# Tuning a minibinder against the ribonuclease VapC

The target was VapC from the TACK group of archaea, a member of a ribonuclease family known from toxin–antitoxin systems. The binding site is mostly helical, with a few loop residues, and mixes hydrophobic side chains with charged ones.

Target sequence, possibly one domain of the full protein: MAGKEKIVVDASVVTKWFSLEEDSAEALQYKESHVEGGVELIAPALLLYEVANALNYKPDFTEEDLKESMRALEDLSISIKLPTKDIMERAIIIARKYGISIYDSSYIALAESLNARMVTSDKRLLEKMGDHPLVHLLGNPKKNPAERQ

Starting minibinder, 63 residues long: MSQEEAREGAELYFKDFQNSKTKKSKRVAMIAFRQYPGKSGLTKEEIKAILKYFEEEIEKAPN

Backbone model:
């Protein structure tokens, strides 16, 4: 059987599924492609805490909305990965090399370990990563990675 | 947020709901619509009707 593309997504993308932000339409395409089996979405376990924290600061989210959102996110069956020793050591190297946090480098280290692209809407992160071949920006519909590059 | 942007956002999540095929994906779209403040351009009766429709369609959708 042909393998489907693996894509690492961060909280900046996933939060857009639950709360309207710039480029939410593009982010929702990744959700549907994953649900339909077109791609496999993958993230570090850190994703769950980052999404919950981002939604927790949204003034229109009730406690019940937040609980339902996190339950729905888990039910979408994104492939959640725990750090291995090798991934953590790589994340440390990336964080020091590019001047980014371990939280951010963990996504990139995971993407490297899978030879998968990492999609983010965080323009500051993209700027710091320079020409890293796996880090891609959400929000250009004509270049949206989910639409067959 | 302008009135046009608010309407466009409500329409985005309504369309995401209709495009979502499973209970779980539809529930994500419903939650986004329910908490979206720009839906206030709809009447309370319209909002209630949409949410009732969403709950009924989620019940019918495959897991």

The binder met this site with its first two helices and the loop between them. Each step mutated the best design so far and was compared with it. All structures and binding outcomes here were computed, not measured.

## Step 1: Q35L

Basically, Q35L left predicted binding about where it was. On the binder's second helix, glutamine had hydrogen-bonded to the backbone of target F18 and rested against F61. Leucine cannot make that bond, but it kept target F61 and added contact with D65, perhaps an even trade. The starting design stayed.

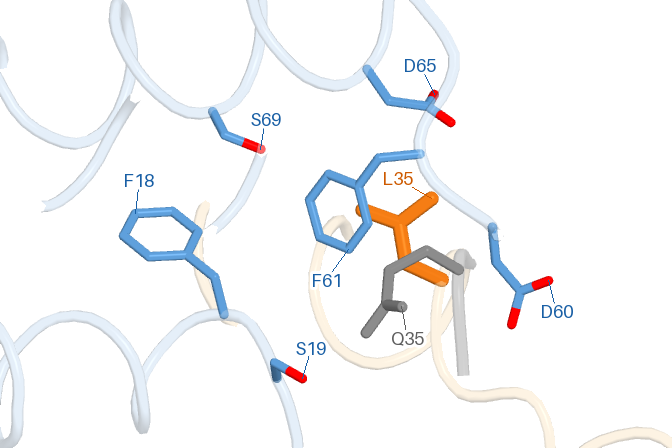
Q35L near target F18, F61 and D65, with the old side chain in gray, the new one in orange and target residues in blue. The close-ups each come from a single predicted structure, whose polar contacts are dashed; a bond that most other predictions lack is treated as absent in the text.

## Step 2: S20T and S25E

Together, S20T and S25E were a predicted step back. Both serines, one in the loop and one on helix 2, had hydrogen-bonded to target K31 and E32. The mutant could not be placed on the target with confidence, so its contacts are unknown. Extra bulk or a negative charge near target E32 may have been responsible. Neither mutation was kept.

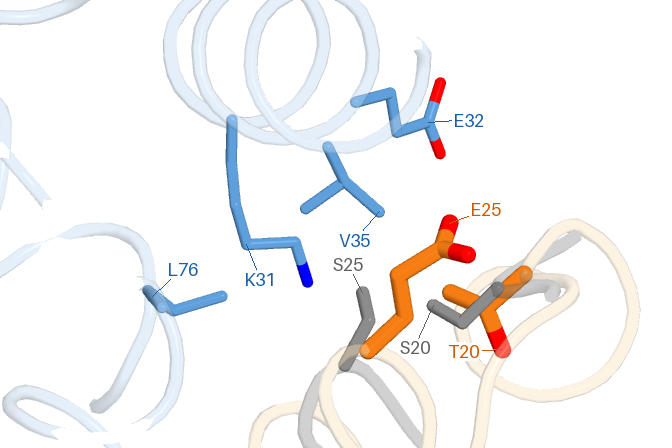
S20T and S25E beside target K31, E32 and V35.

## Step 3: Q18E

The model suggested that Q18E left affinity far higher than before. Neither residue at this helix 1 position made steady contact with the target, so direct contacts don't explain the gain. Elsewhere, binder E8 picked up target L20, binder Y13 picked up target S19, and binder Y36 formed a hydrogen bond to the backbone of target L20. The new charge may have subtly changed how the binder sat. Q18E was carried forward.

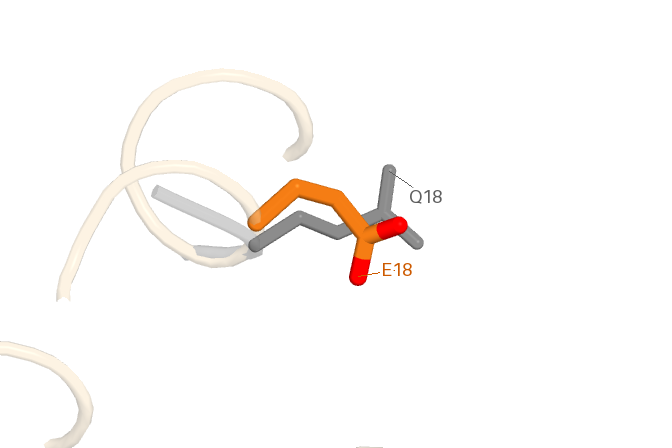
Q18E, with no target residue close enough to be drawn.

## Step 4: K21R and S25T

Compared with the best design so far, K21R with S25T was predicted to reduce affinity. In the loop, arginine kept lysine's salt bridge to target E36 but lost the packing against it. Threonine 25 touched target K31 and V35, yet lacked serine's hydrogen bonds to K31 and E32. Its extra methyl group may have spoiled the geometry, though either mutation could have been at fault. Both were dropped.

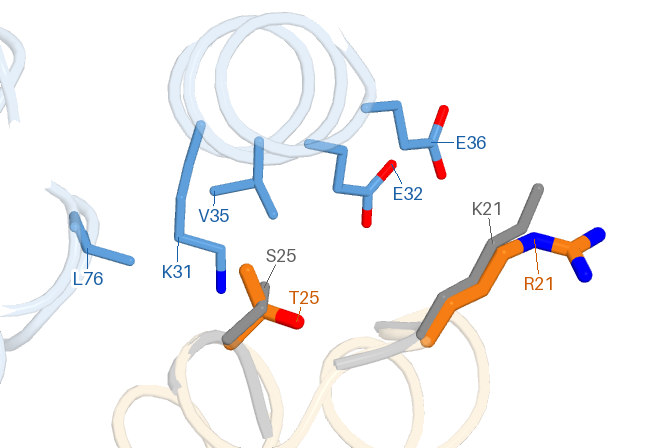
K21R and S25T with target K31, E32, V35 and E36.

## Step 5: Q35L

The predicted effect of Q35L, now alongside Q18E, was detrimental. Here glutamine had only packed against target F61. Leucine again touched F61 and D65, while binder K24 lost contact with target L76. The local contacts don't explain the drop, and the mutation was discarded. A swap that looked neutral in one design carried a cost in a close relative.

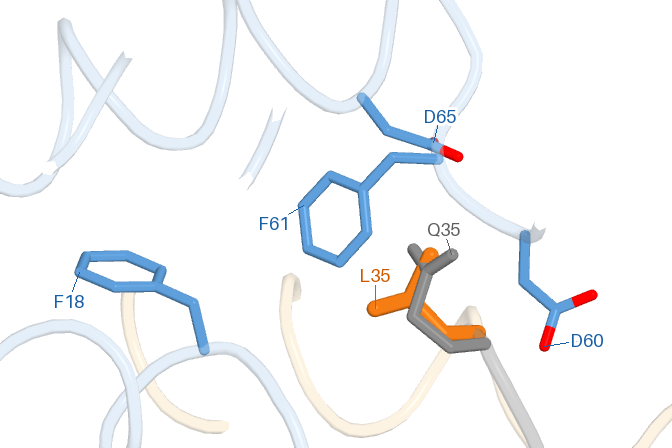
Q35L among target F18, D60, F61 and D65.

## Step 6: Y13F and Q35R

Y13F and Q35R together pushed predicted binding upward. On helix 1, phenylalanine gave up tyrosine's hydrogen bonds to the backbone of target K16, S19 and L20, but kept the ring's packing against W17, S19, L20 and L28. Arginine 35 stayed against target F61 and added a hydrogen bond to the F18 backbone, a job suited to its long reach and donor-rich tip. The credit could not be divided, and both were carried forward.

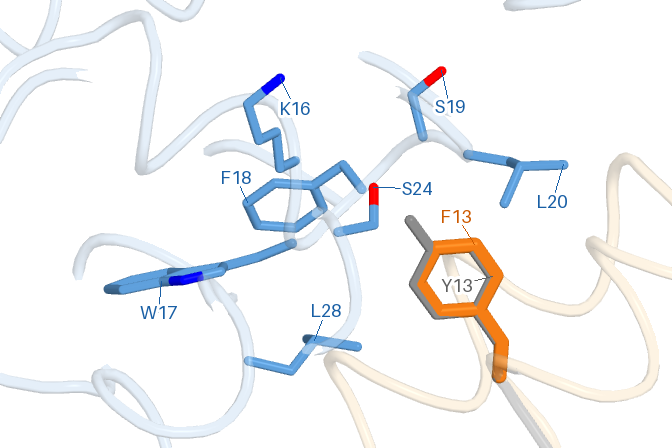
Y13F with target K16, W17, S19, L20 and L28.

## Step 7: I31V and R34Y

Next came I31V with R34Y, a regression in predicted binding. On helix 2, the smaller valine still packed against target E68 and S69. Tyrosine, however, only grazed target D65 and E68, where arginine had formed salt bridges. Taking a positive charge away from this acidic patch was the likelier cause, although it was not tested alone. The pair was set aside.

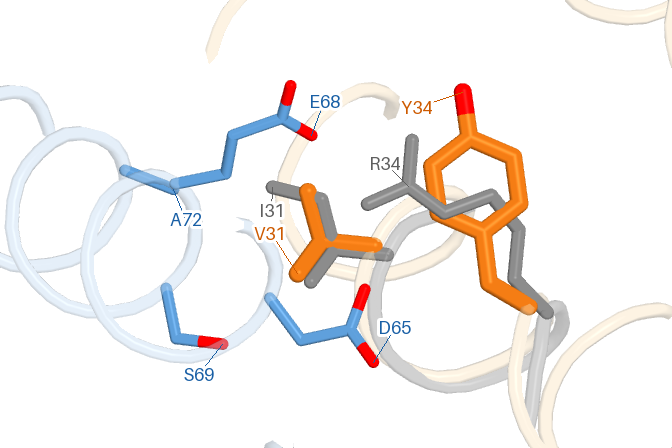
I31V and R34Y facing target D65, E68 and S69.

## Step 8: S25L

The model put affinity far lower after S25L. Leucine packed against target K31 and V35 but could not replace serine's hydrogen bonds to K31 and E32. The neighboring loop suffered too: binder S20 lost its bonds to the same pair, and binder K21 lost its salt bridge to target E36. Binder K24 gained only a contact with target V35. A small hydroxyl side chain here seemed to support a whole polar network, so serine stayed.

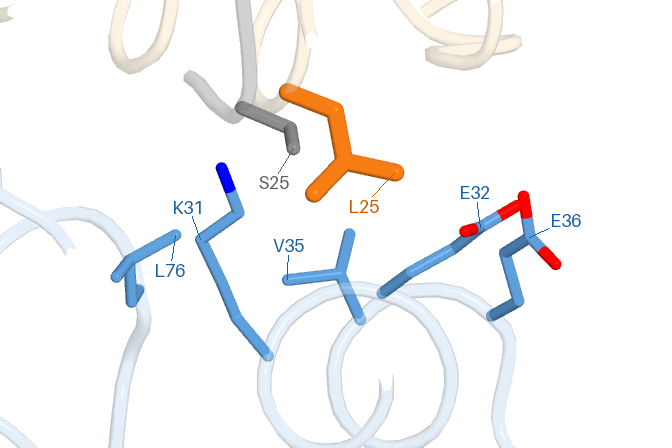
S25L next to target K31, E32, V35 and E36.

## Step 9: F13Y and I31T

F13Y combined with I31T was predicted to weaken binding sharply. Tyrosine recovered its hydrogen bonds to the backbone of target K16, S19 and L20, and binder R35 gained one to the backbone of target P59. Threonine touched target E68 and S69, as isoleucine had. These contacts don't account for the loss, though burying more polar groups may have cost more than the new bonds repaid. Neither mutation was kept.

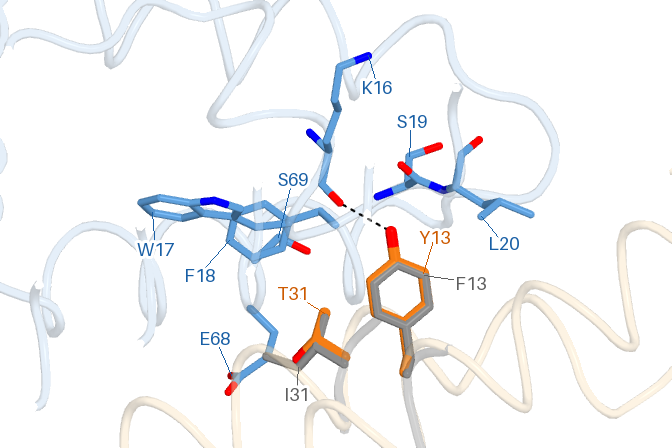
F13Y and I31T with target K16, S19, L20, E68 and S69.

## Step 10: F13M and Y36F

The modelled effect of F13M with Y36F was strongly unfavorable. Methionine held on to target L28 but lost the ring's contacts with W17, S19 and L20. At the end of helix 2, phenylalanine 36 still touched target L20 but had no hydroxyl to bond with its backbone. Binder R35 also lost its bond to target F18, while binder L12 gained contact with target S24. Both mutations plausibly loosened the grip around the target's loop, and both were dropped.

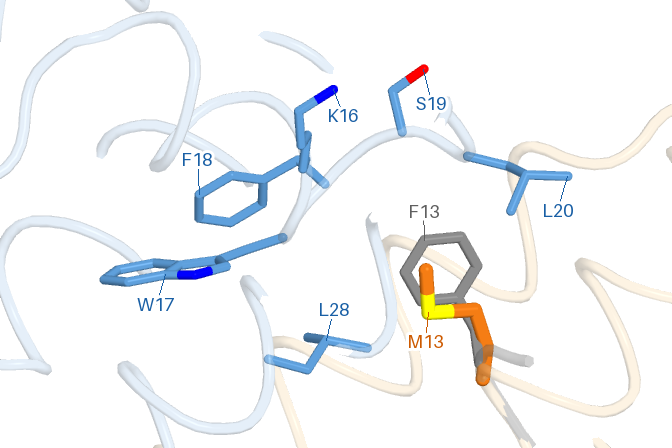
F13M beside target W17, S19, L20 and L28.

## Step 11: I31M

I31M nudged nothing in the binder's favor overall: predicted binding went down. Isoleucine had packed against target E68 and S69, whereas methionine touched only E68. Binder M1 gained a contact with target D60. The compact, branched isoleucine probably fitted this spot better than a long, flexible chain, and it stayed.

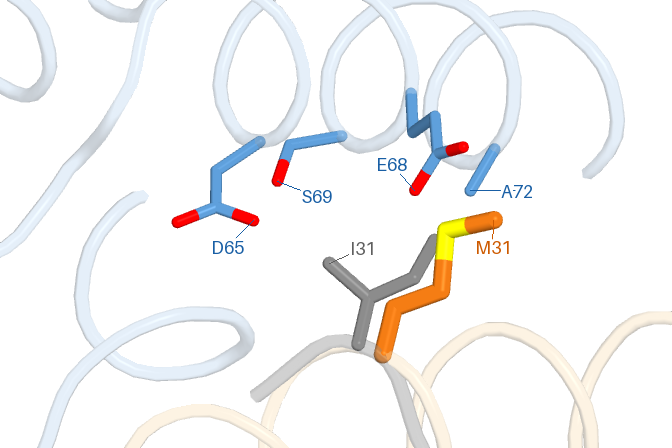
I31M near target E68 and S69.

## Step 12: E8D

E8D brought essentially no change in predicted binding. Glutamate and aspartate at this helix 1 position both just brushed target L20. Shortening a peripheral side chain while keeping its charge apparently mattered little. With nothing gained, E8 remained.

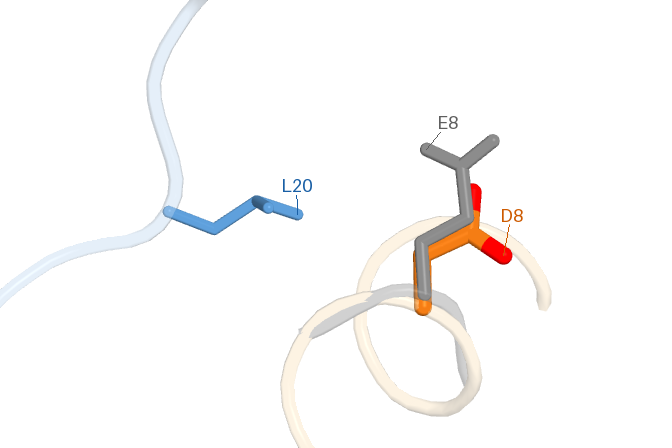
E8D and target L20.

## Step 13: R35F

According to the model, R35F left affinity lower than before. Phenylalanine kept the packing against target F61, but its ring could not donate a hydrogen bond to the F18 backbone. Like the leucine trials, this suggested that hydrophobic contact alone offered no advantage here. Arginine was retained.

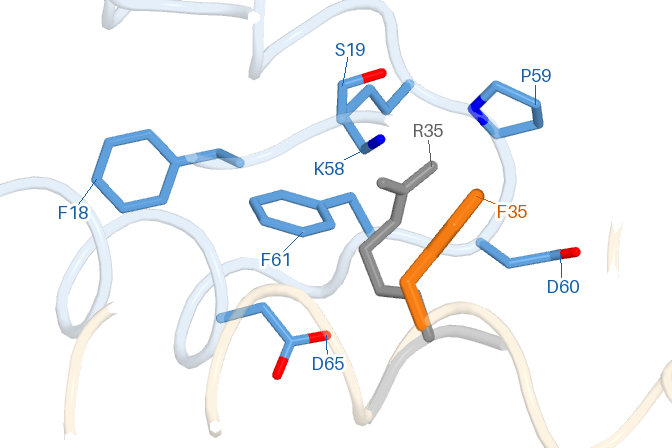
R35F with target F18, D60, F61 and D65.

## Step 14: R35Q and P37R

R35Q with P37R was expected to bind less well than the best design so far. Glutamine touched target F61 but missed the F18 backbone, and binder S20 lost its bond to target E32. Neither proline nor arginine at position 37 held a steady target contact. The result fitted a preference for R35, though replacing a rigid proline could also have altered helix 2. The pair was discarded.

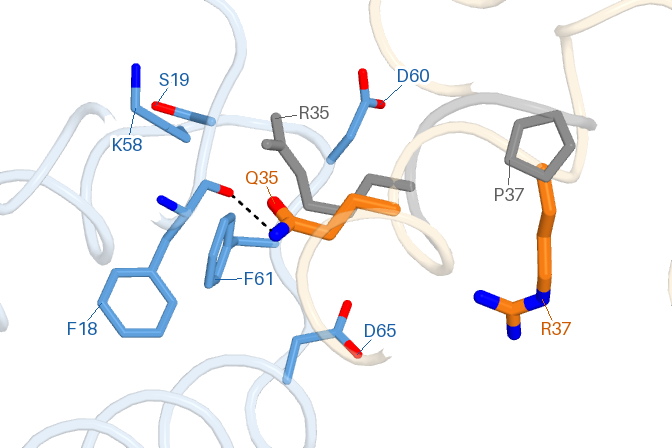
R35Q and P37R near target F18, D60 and F61.

## Step 15: D16T

The computed effect of D16T on binding was detrimental. On helix 1, aspartate had formed a salt bridge with target K31 while sitting near the like-charged E32. Threonine removed that clash and kept contact with target L28, but lost the bridge. Binder S20 also lost its bonds to target K31 and E32, while binder Y36 gained one to target S19. The acid seemed worth its awkward neighbor, and it stayed.

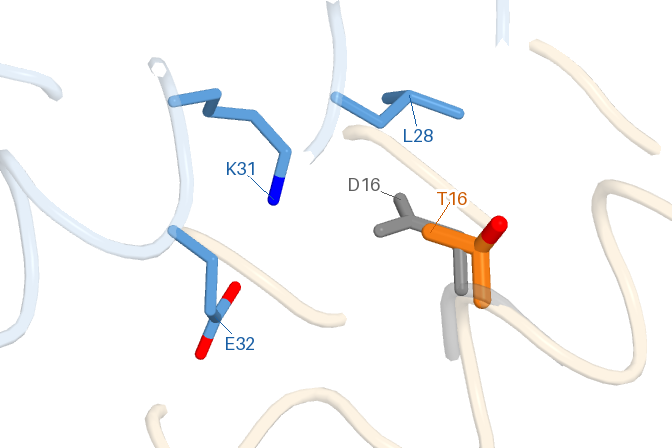
D16T beside target L28, K31 and E32.

## Step 16: G9T and Y36F

G9T and Y36F together drove predicted binding far down. On helix 1, threonine packed against target L20, which glycine had hardly reached. Phenylalanine 36 lost both tyrosine's hydrogen bond and its packing with that same target residue. Threonine may have crowded the ring out, or the missing hydroxyl may have released it. Neither mutation was kept.

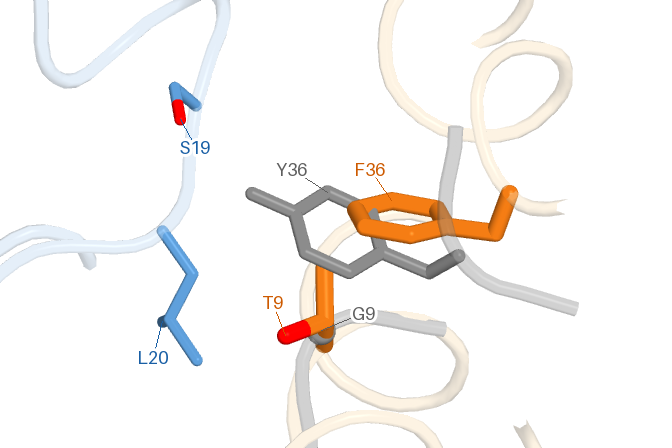
G9T and Y36F with target S19 and L20.

## What this target wants from a binder

The best design carried Y13F, Q18E and Q35R. It was predicted to bind far better than the start, with a confidently modelled interface.

Final sequence: MSQEEAREGAELFFKDFENSKTKKSKRVAMIAFRRYPGKSGLTKEEIKAILKYFEEEIEKAPN

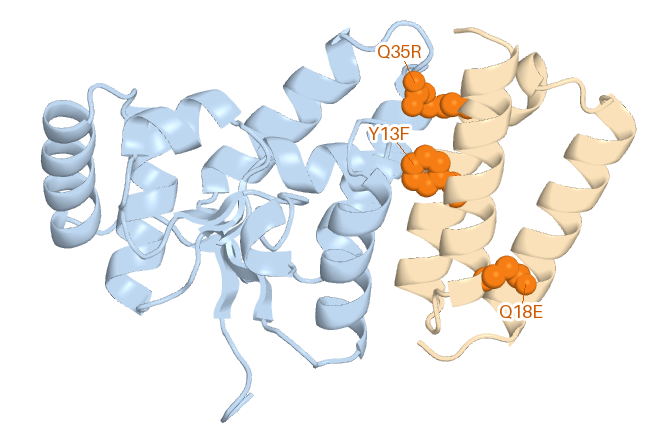
The final complex, with the target in pale blue, the binder in pale orange and the side chains that differ from the start as orange spheres.

The predictions favor a hydrophobic center, with binder F13 against target W17, L20 and L28, and a branched I31 against target E68 and S69. Binder L12, V28 and A32 added packing, but were never varied.

Around that center, they favor well-matched polar groups. Binder D16 and the small serines at 20 and 25 engaged target K31, with the serines also bonding to E32. Binder K21 paired with target E36, and binder R34 with target D65 and E68. Binder R35 and Y36 reached the backbone of target F18 and L20, respectively. Glutamate was also favored at binder position 18, despite making no steady contact.

The predictions argue most directly against a bulky hydrophobe at binder position 25, losing the acid at 16, methionine at 31 and a purely hydrophobic residue at 35. Removing the ring at 13, the charge at 34 or the hydroxyl at 36 also looked costly, although each was tested only alongside another mutation.